# Nanobody mutations against a Flavobacteriaceae DUF1130 protein

The target was a DUF1130-containing protein from Flavobacteriaceae.

Target sequence: MHPEIFTIGYGNQRIEDIIFKLKRFGVTLLVDVRTTPFSRFNPNFRKVKLELHLMNNDIKYLFLGNELGGRPNDVSCYTDNVVDYDKVIRTEIFQEGINAVKELSTDFNIVLLCAELNPNSCHRKAMIGDYLELMGYRVKHILKDGTILNELF

Starting nanobody, numbered sequentially along the chain: QVQLVESGGGLVQAGGSLRLSCAASGRTLSTLGYGWFRQAPGKEREFVAAIGRSGSDTYYADSVKGRFTISRDNAKNTVYLQMNSLKPEDTAVYYCAARFTRSGLSQRSVYVYWGQGTQVTVSS

All structures and outcomes here were computed predictions, not laboratory measurements.

## Round 1: p.Arg27His/p.Phe100Leu

With p.Arg27His/p.Phe100Leu, predicted binding was essentially unchanged from the starting design, which remained the parent. In CDR1, Arg27 had formed a salt bridge with target Glu103 and a hydrogen bond with target Thr106, whereas histidine bonded to target Asp107. In CDR3, Leu100 covered target Ala100, Glu103 and Leu104 as phenylalanine had, suggesting that this patch did not require an aromatic ring.

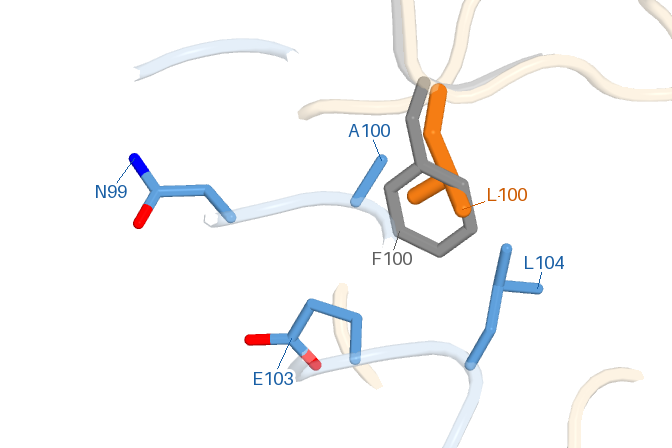
Close-up of p.Phe100Leu, with the old side chain gray, the new one orange, and target Ala100, Glu103 and Leu104 blue. Dashes in these pictures mark polar contacts in a single prediction; the text follows the consensus of the predictions, so the two can differ.

## Round 2: p.Phe100Leu/p.Tyr111Phe

For the p.Phe100Leu/p.Tyr111Phe variant, predicted affinity fell far below the parent's. The nanobody could not be placed reliably on the target. Leu100 had just been tolerated, and CDR3 Tyr111 had only grazed target Leu62, so the contacts did not explain the loss.

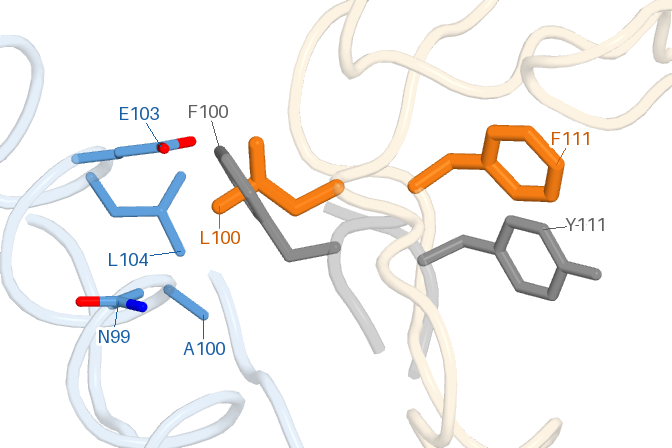
Close-up of p.Phe100Leu/p.Tyr111Phe with target Ala100, Glu103 and Leu104.

## Round 3: p.Arg27Thr/p.Ser109Phe/p.Tyr113Phe

The p.Arg27Thr/p.Ser109Phe/p.Tyr113Phe combination seemed to diminish modelled affinity sharply. Thr27 lost arginine's polar contacts. In CDR3, Ser109 had hydrogen-bonded to target Lys47 and paired backbones with target Phe63, but Phe109 lay against target Leu29, Lys60, Leu62 and Phe108. Tyr113 had rested on target Leu104 and Phe108 and bonded to target Asp107; without its hydroxyl, the ring hardly met the target. Any of these changes could have contributed.

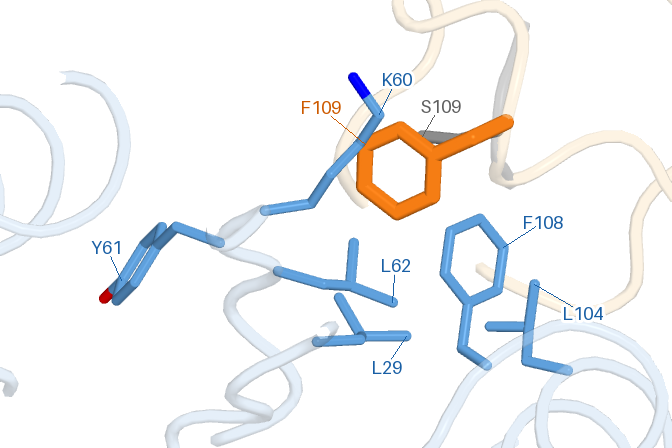
Close-up of p.Ser109Phe near target Leu29, Lys60, Leu62 and Phe108, with the old binder laid onto the new pose.

## Round 4: p.Gln107Asp/p.Val110Arg

When p.Gln107Asp/p.Val110Arg was introduced, the predicted verdict for binding was improvement. In CDR3, binder Asp107 turned a hydrogen bond with target Lys47 into a salt bridge. Where valine had made little contact, Arg110 bonded to the backbone of target Phe63, leaned on target Asn66 and paired with target Glu67. Both new charges complemented the target, so either could have helped. This variant became the parent.

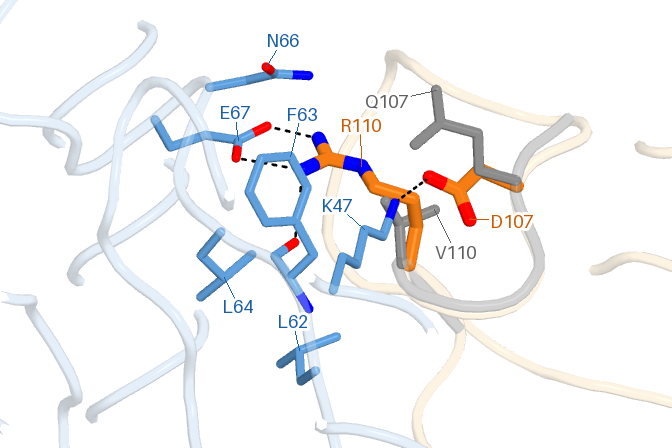
Close-up of p.Gln107Asp/p.Val110Arg with target Lys47, Phe63, Asn66 and Glu67.

## Round 5: p.Arg27Asn/p.Arg110Lys/p.Tyr113Gln

As far as predicted binding went, p.Arg27Asn/p.Arg110Lys/p.Tyr113Gln was highly detrimental. Lys110 preserved the bonds to target Phe63 and Glu67. However, neutral Asn27 lost the salt bridges to target Glu103 and Asp107, and Gln113 merely brushed target Phe108, making these mutations the likelier causes. Binder Arg102 also lost its pairing with target Glu92.

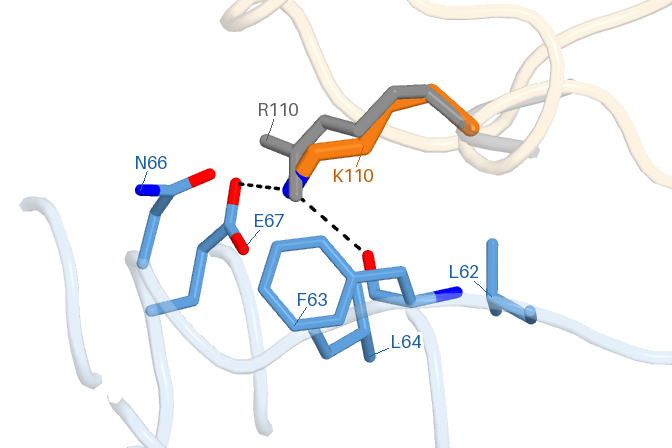
Close-up of p.Arg110Lys with target Phe63, Asn66 and Glu67.

## Round 6: p.Arg53Tyr/p.Phe100Ile

With p.Arg53Tyr/p.Phe100Ile, computed binding deteriorated relative to the parent. Position 53 in CDR2 made no lasting contact before or after, and Ile100 kept phenylalanine's partners. Elsewhere, binder Thr101 slipped off target Glu67, and binder Arg108 lost its salt bridge to target Glu51. Isoleucine's branch near the backbone may have disturbed CDR3, although its effect was not isolated.

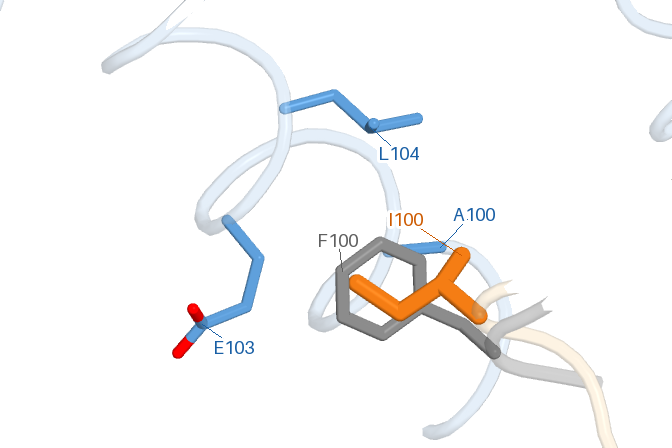
Close-up of p.Phe100Ile with target Ala100, Glu103 and Leu104.

## Round 7: p.Arg27Lys/p.Phe100Ile/p.Ser109Val

For the p.Arg27Lys/p.Phe100Ile/p.Ser109Val variant, expected affinity fell steeply. Lys27 kept much of arginine's bonding but lost the salt bridge to target Glu103, a residue that Ile100 also left. Val109 retained the backbone pairing but had no hydroxyl to offer target Lys47. Binder Arg102 lost its salt bridges to target Glu92 and Glu96, so weaker charge pairing was a plausible cause.

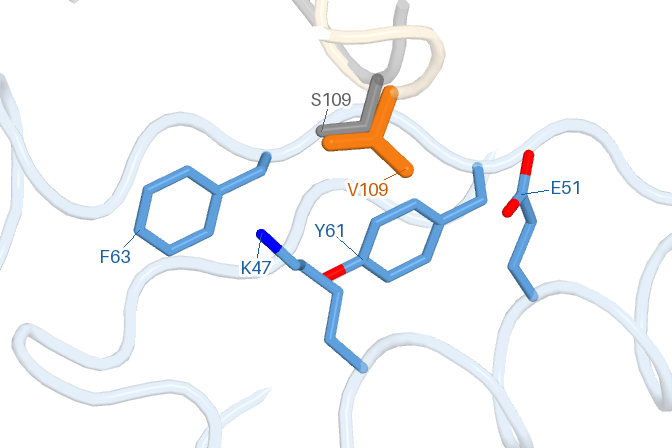
Close-up of p.Ser109Val with target Lys47, Glu51, Tyr61 and Phe63.

## Round 8: p.Val112Arg/p.Tyr113His

The p.Val112Arg/p.Tyr113His pair seemed to diminish predicted affinity severely, and no dependable binding geometry emerged. Both original CDR3 residues had rested against target Leu104 and Phe108. A charge and a smaller, more polar ring probably suited that hydrophobic surface poorly.

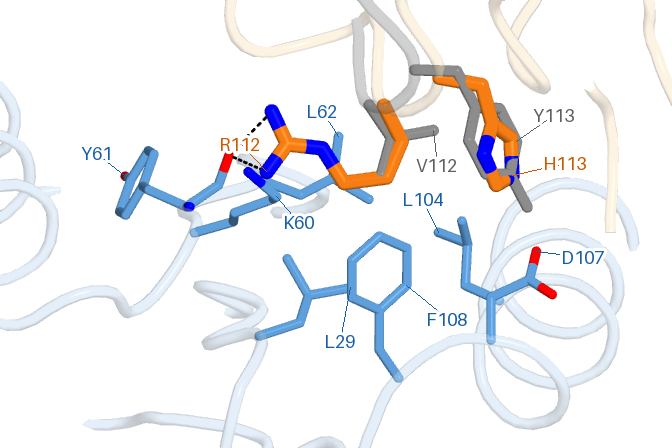
Close-up of p.Val112Arg/p.Tyr113His with target Leu104, Asp107 and Phe108.

## Round 9: p.Arg99Lys/p.Phe100Leu/p.Arg110Thr

Once p.Arg99Lys/p.Phe100Leu/p.Arg110Thr was introduced, the computed verdict was improved binding. Position 99 in CDR3 had no stable target contact with either side chain, and Leu100 covered the same patch as phenylalanine. Thr110 gave up arginine's bonds and only skimmed target Leu62 and Phe63.

Meanwhile, binder Thr101 and Ser103 regained hydrogen bonds to target Glu67 and Asn66, respectively, although binder Tyr113 left target Leu104. A smaller residue at 110 may have made room for those bonds, but no single mutation could be credited. All three passed into the new parent.

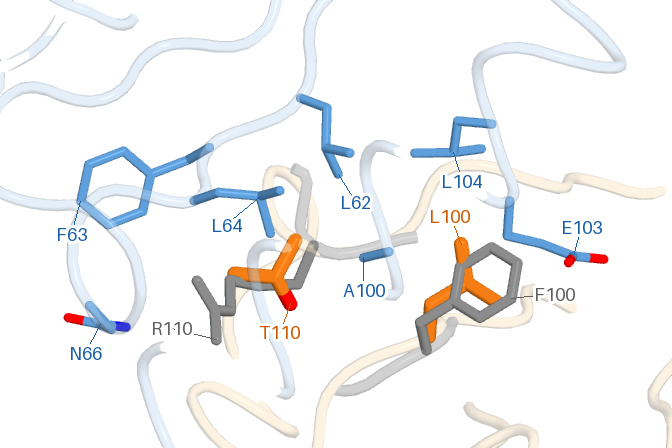
Close-up of p.Phe100Leu/p.Arg110Thr with target Leu62, Phe63, Ala100 and Leu104.

## Round 10: p.Thr101Gln/p.Arg108Tyr/p.Tyr111Met

For modelled binding, p.Thr101Gln/p.Arg108Tyr/p.Tyr111Met was strongly detrimental. Thr101 had fitted against target Glu67 and Glu96, Arg108 had paired with target Glu51, and Tyr111 had been peripheral. Extra length at 101 or the missing charge at 108 could have mattered, but the complex was too uncertain to show new contacts.

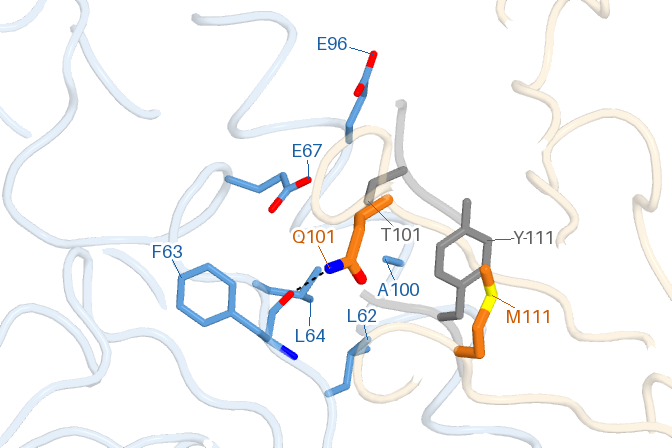
Close-up of p.Thr101Gln/p.Tyr111Met with target Leu62, Glu67 and Glu96.

## Round 11: p.Ser103Pro/p.Ser109Phe

With p.Ser103Pro/p.Ser109Phe, predicted binding persisted about unchanged, and the parent was kept. In CDR3, Pro103 exchanged hydrogen bonds to target Asn66 and Glu67 for packing against them and target Ile93. Phe109 lost the hydrogen bond to target Lys47 but lay along target Lys47, Val48, Glu51 and Tyr61. Unlike in round 3, its backbone pairing with target Phe63 survived. Added packing may have offset the lost bonds.

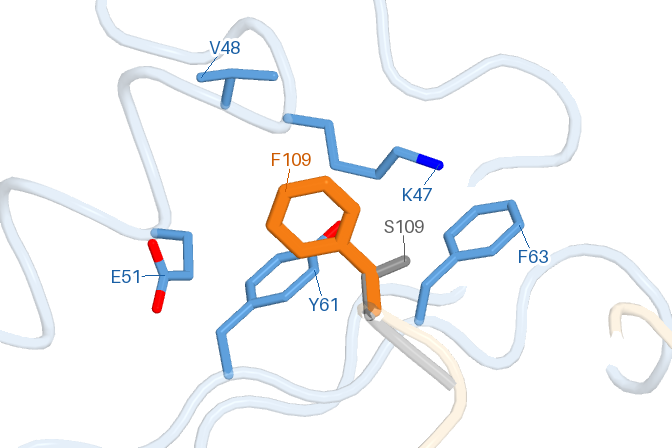
Close-up of p.Ser109Phe with target Lys47, Val48, Glu51, Tyr61 and Phe63.

## Round 12: p.Ser103Lys/p.Val112Thr/p.Tyr113Val

For the p.Ser103Lys/p.Val112Thr/p.Tyr113Val variant, computed affinity fell far below the parent's. Lys103 touched target Asn66 and Ile93 without serine's hydrogen bonds, Thr112 lost target Phe108, and Val113 disengaged. The nanobody shifted, breaking its Arg27 salt bridge to target Glu103 and its Thr101 hydrogen bond to target Glu67. Reduced hydrophobic coverage at 112 and 113 may have allowed the movement.

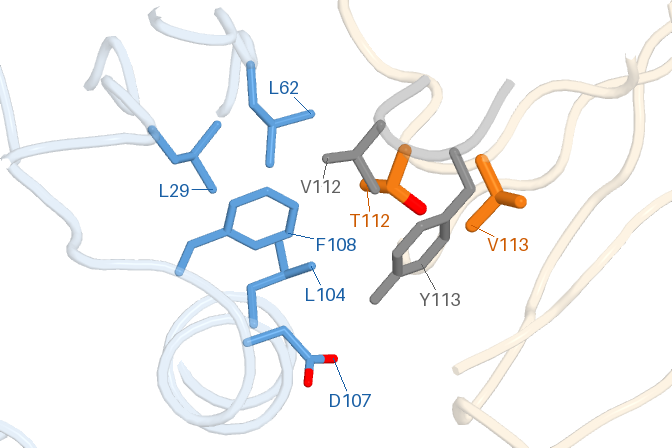
Close-up of p.Val112Thr/p.Tyr113Val with target Leu62, Leu104, Asp107 and Phe108.

## Round 13: p.Ser103Ile/p.Tyr111Phe

The p.Ser103Ile/p.Tyr111Phe pair seemed to leave predicted affinity intact, and the parent stayed. Ile103 traded serine's hydrogen bonds for packing against target Asn66 and Ile93. Phe111, like tyrosine, scarcely reached target Leu62, so this mutation from round 2 was tolerable in another setting.

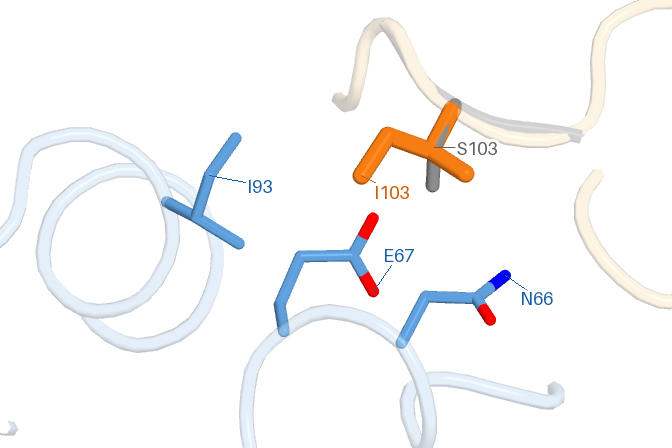
Close-up of p.Ser103Ile with target Asn66, Glu67 and Ile93.

## Round 14: p.Ser103His/p.Asp107His

When p.Ser103His/p.Asp107His was introduced, the predicted verdict for binding was impairment. His103 touched only target Asn66, losing serine's hydrogen bonds without reaching target Ile93. His107, lacking a negative charge, lost the salt bridge to target Lys47. Apparently neither loss was compensated.

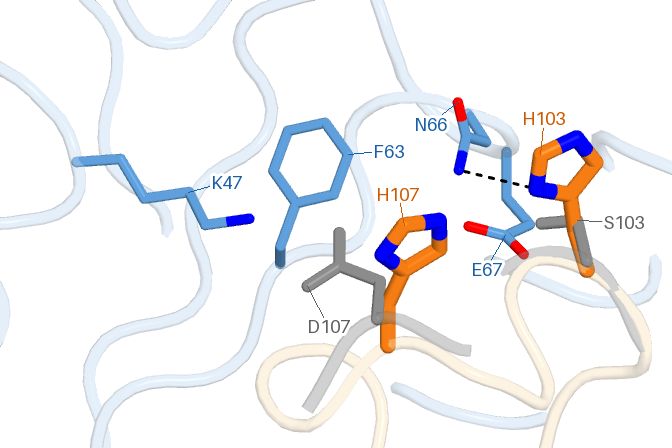
Close-up of p.Ser103His/p.Asp107His with target Lys47, Asn66 and Glu67.

## Round 15: p.Thr101Glu/p.Asp107Glu/p.Tyr113Leu

As far as expected binding went, p.Thr101Glu/p.Asp107Glu/p.Tyr113Leu was severely detrimental. No reliable placement was found, leaving only the parent's contacts as clues. Glu101 would have put a negative charge beside target Glu67 and Glu96, and Leu113 could not reproduce tyrosine's hydrogen bond to target Asp107. Glu107 at least kept a charge suited to target Lys47.

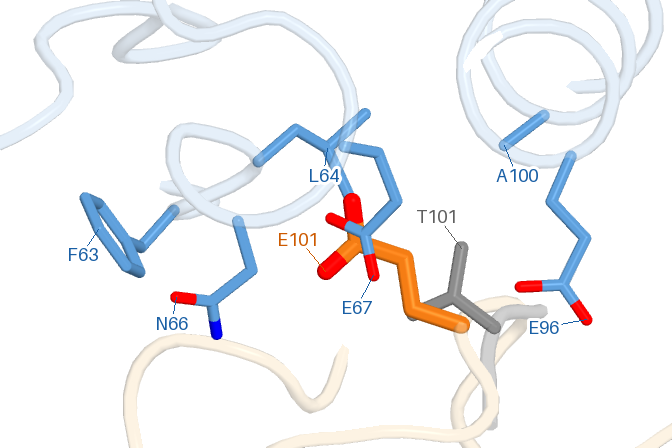
Close-up of p.Thr101Glu near target Glu67 and Glu96, with the variant laid onto the parent's pose.

## Round 16: p.Arg27Glu/p.Thr101Tyr

With p.Arg27Glu/p.Thr101Tyr, modelled binding deteriorated greatly. Glu27 lost arginine's contacts, plausibly repelled by target Glu103 and Asp107. Tyr101 reached target Leu62, Leu64 and the backbone of target Phe63, but gave up the hydrogen bond to target Glu67. Even a new salt bridge from binder Arg53 to target Glu96 did not appear to compensate.

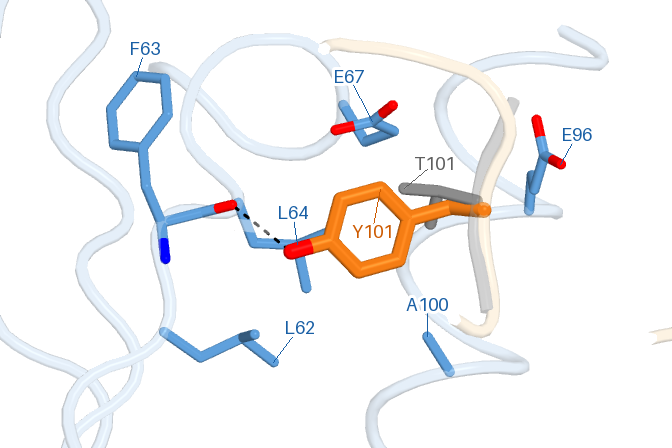
Close-up of p.Thr101Tyr with target Leu62, Phe63, Leu64, Glu67 and Glu96.

## Round 17: p.Ser103Leu/p.Val112Ile

For the p.Ser103Leu/p.Val112Ile variant, predicted affinity rose above the parent's. Leu103 replaced serine's hydrogen bonds with packing against target Asn66 and Ile93. Ile112 kept target Leu62 and Leu104 while exchanging target Phe108 for Leu29. Binder Arg102 also reached target Ile93, although binder Tyr113 lost its hydrogen bond. Better hydrophobic fit at either mutated site could explain the gain, and this variant became the parent.

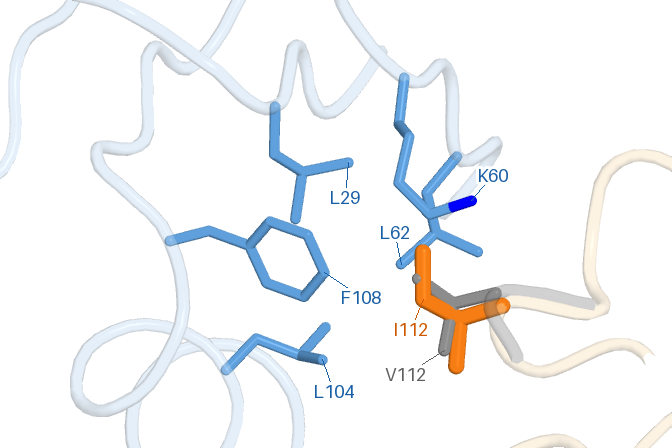
Close-up of p.Val112Ile with target Leu29, Leu62, Leu104 and Phe108.

## Round 18: p.Leu100Arg/p.Arg108Ala

The p.Leu100Arg/p.Arg108Ala pair seemed to diminish computed affinity. Arg100 covered leucine's patch without forming a salt bridge to target Glu103, while Ala108 lost the one to target Glu51. That loss was a likely contributor, though binder contacts with target Ile93 and Glu96 also thinned. Gains elsewhere, including a hydrogen bond from binder Thr28 to target Glu103, apparently fell short.

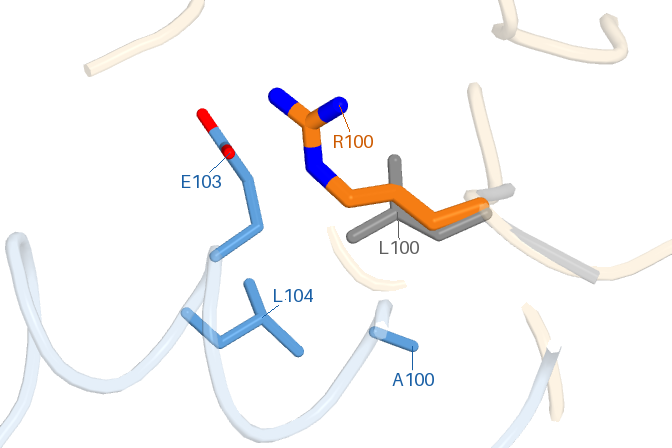
Close-up of p.Leu100Arg with target Ala100, Glu103 and Leu104.

## Final design: p.Arg99Lys/p.Phe100Leu/p.Ser103Leu/p.Gln107Asp/p.Val110Thr/p.Val112Ile

The best design came from round 17 and built on rounds 4 and 9. It was predicted to bind far better than the start, with a confidently modelled interface.

Final sequence: QVQLVESGGGLVQAGGSLRLSCAASGRTLSTLGYGWFRQAPGKEREFVAAIGRSGSDTYYADSVKGRFTISRDNAKNTVYLQMNSLKPEDTAVYYCAAKLTRLGLSDRSTYIYWGQGTQVTVSS

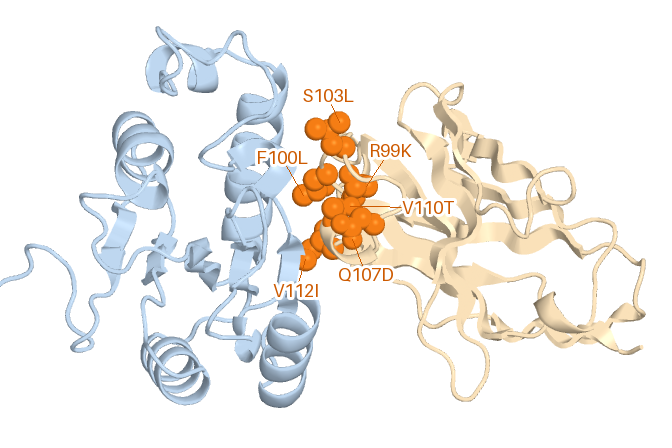
The final complex, with the target pale blue, the binder pale orange and side chains that differ from the start as orange spheres.

## What the predictions favored

The predictions favored a CDR3-led interface combining aliphatic packing with complementary charges. Binder Leu100 covered target Ala100 and Leu104, binder Leu103 reached target Ile93, and binder Ile112 met target Leu29, Leu62 and Leu104. Salt bridges joined binder Arg27 to target Glu103, binder Arg102 to target Glu92 and Glu96, binder Asp107 to target Lys47, and binder Arg108 to target Glu51. Small, polar Thr101 suited target Glu67, and binder position 109 paired backbones with target Phe63. Position 110 did not need a charge.

Since mutations always came in groups, the cautions were inferences. The predictions disfavored acidic or short neutral residues at binder position 27, isoleucine at 100, larger residues at 101, loss of charge at 107 or 108, and polar residues at 112. Every variant that replaced binder Tyr113 was predicted to bind far worse, which argued for keeping tyrosine there even though its contacts had faded in the final design.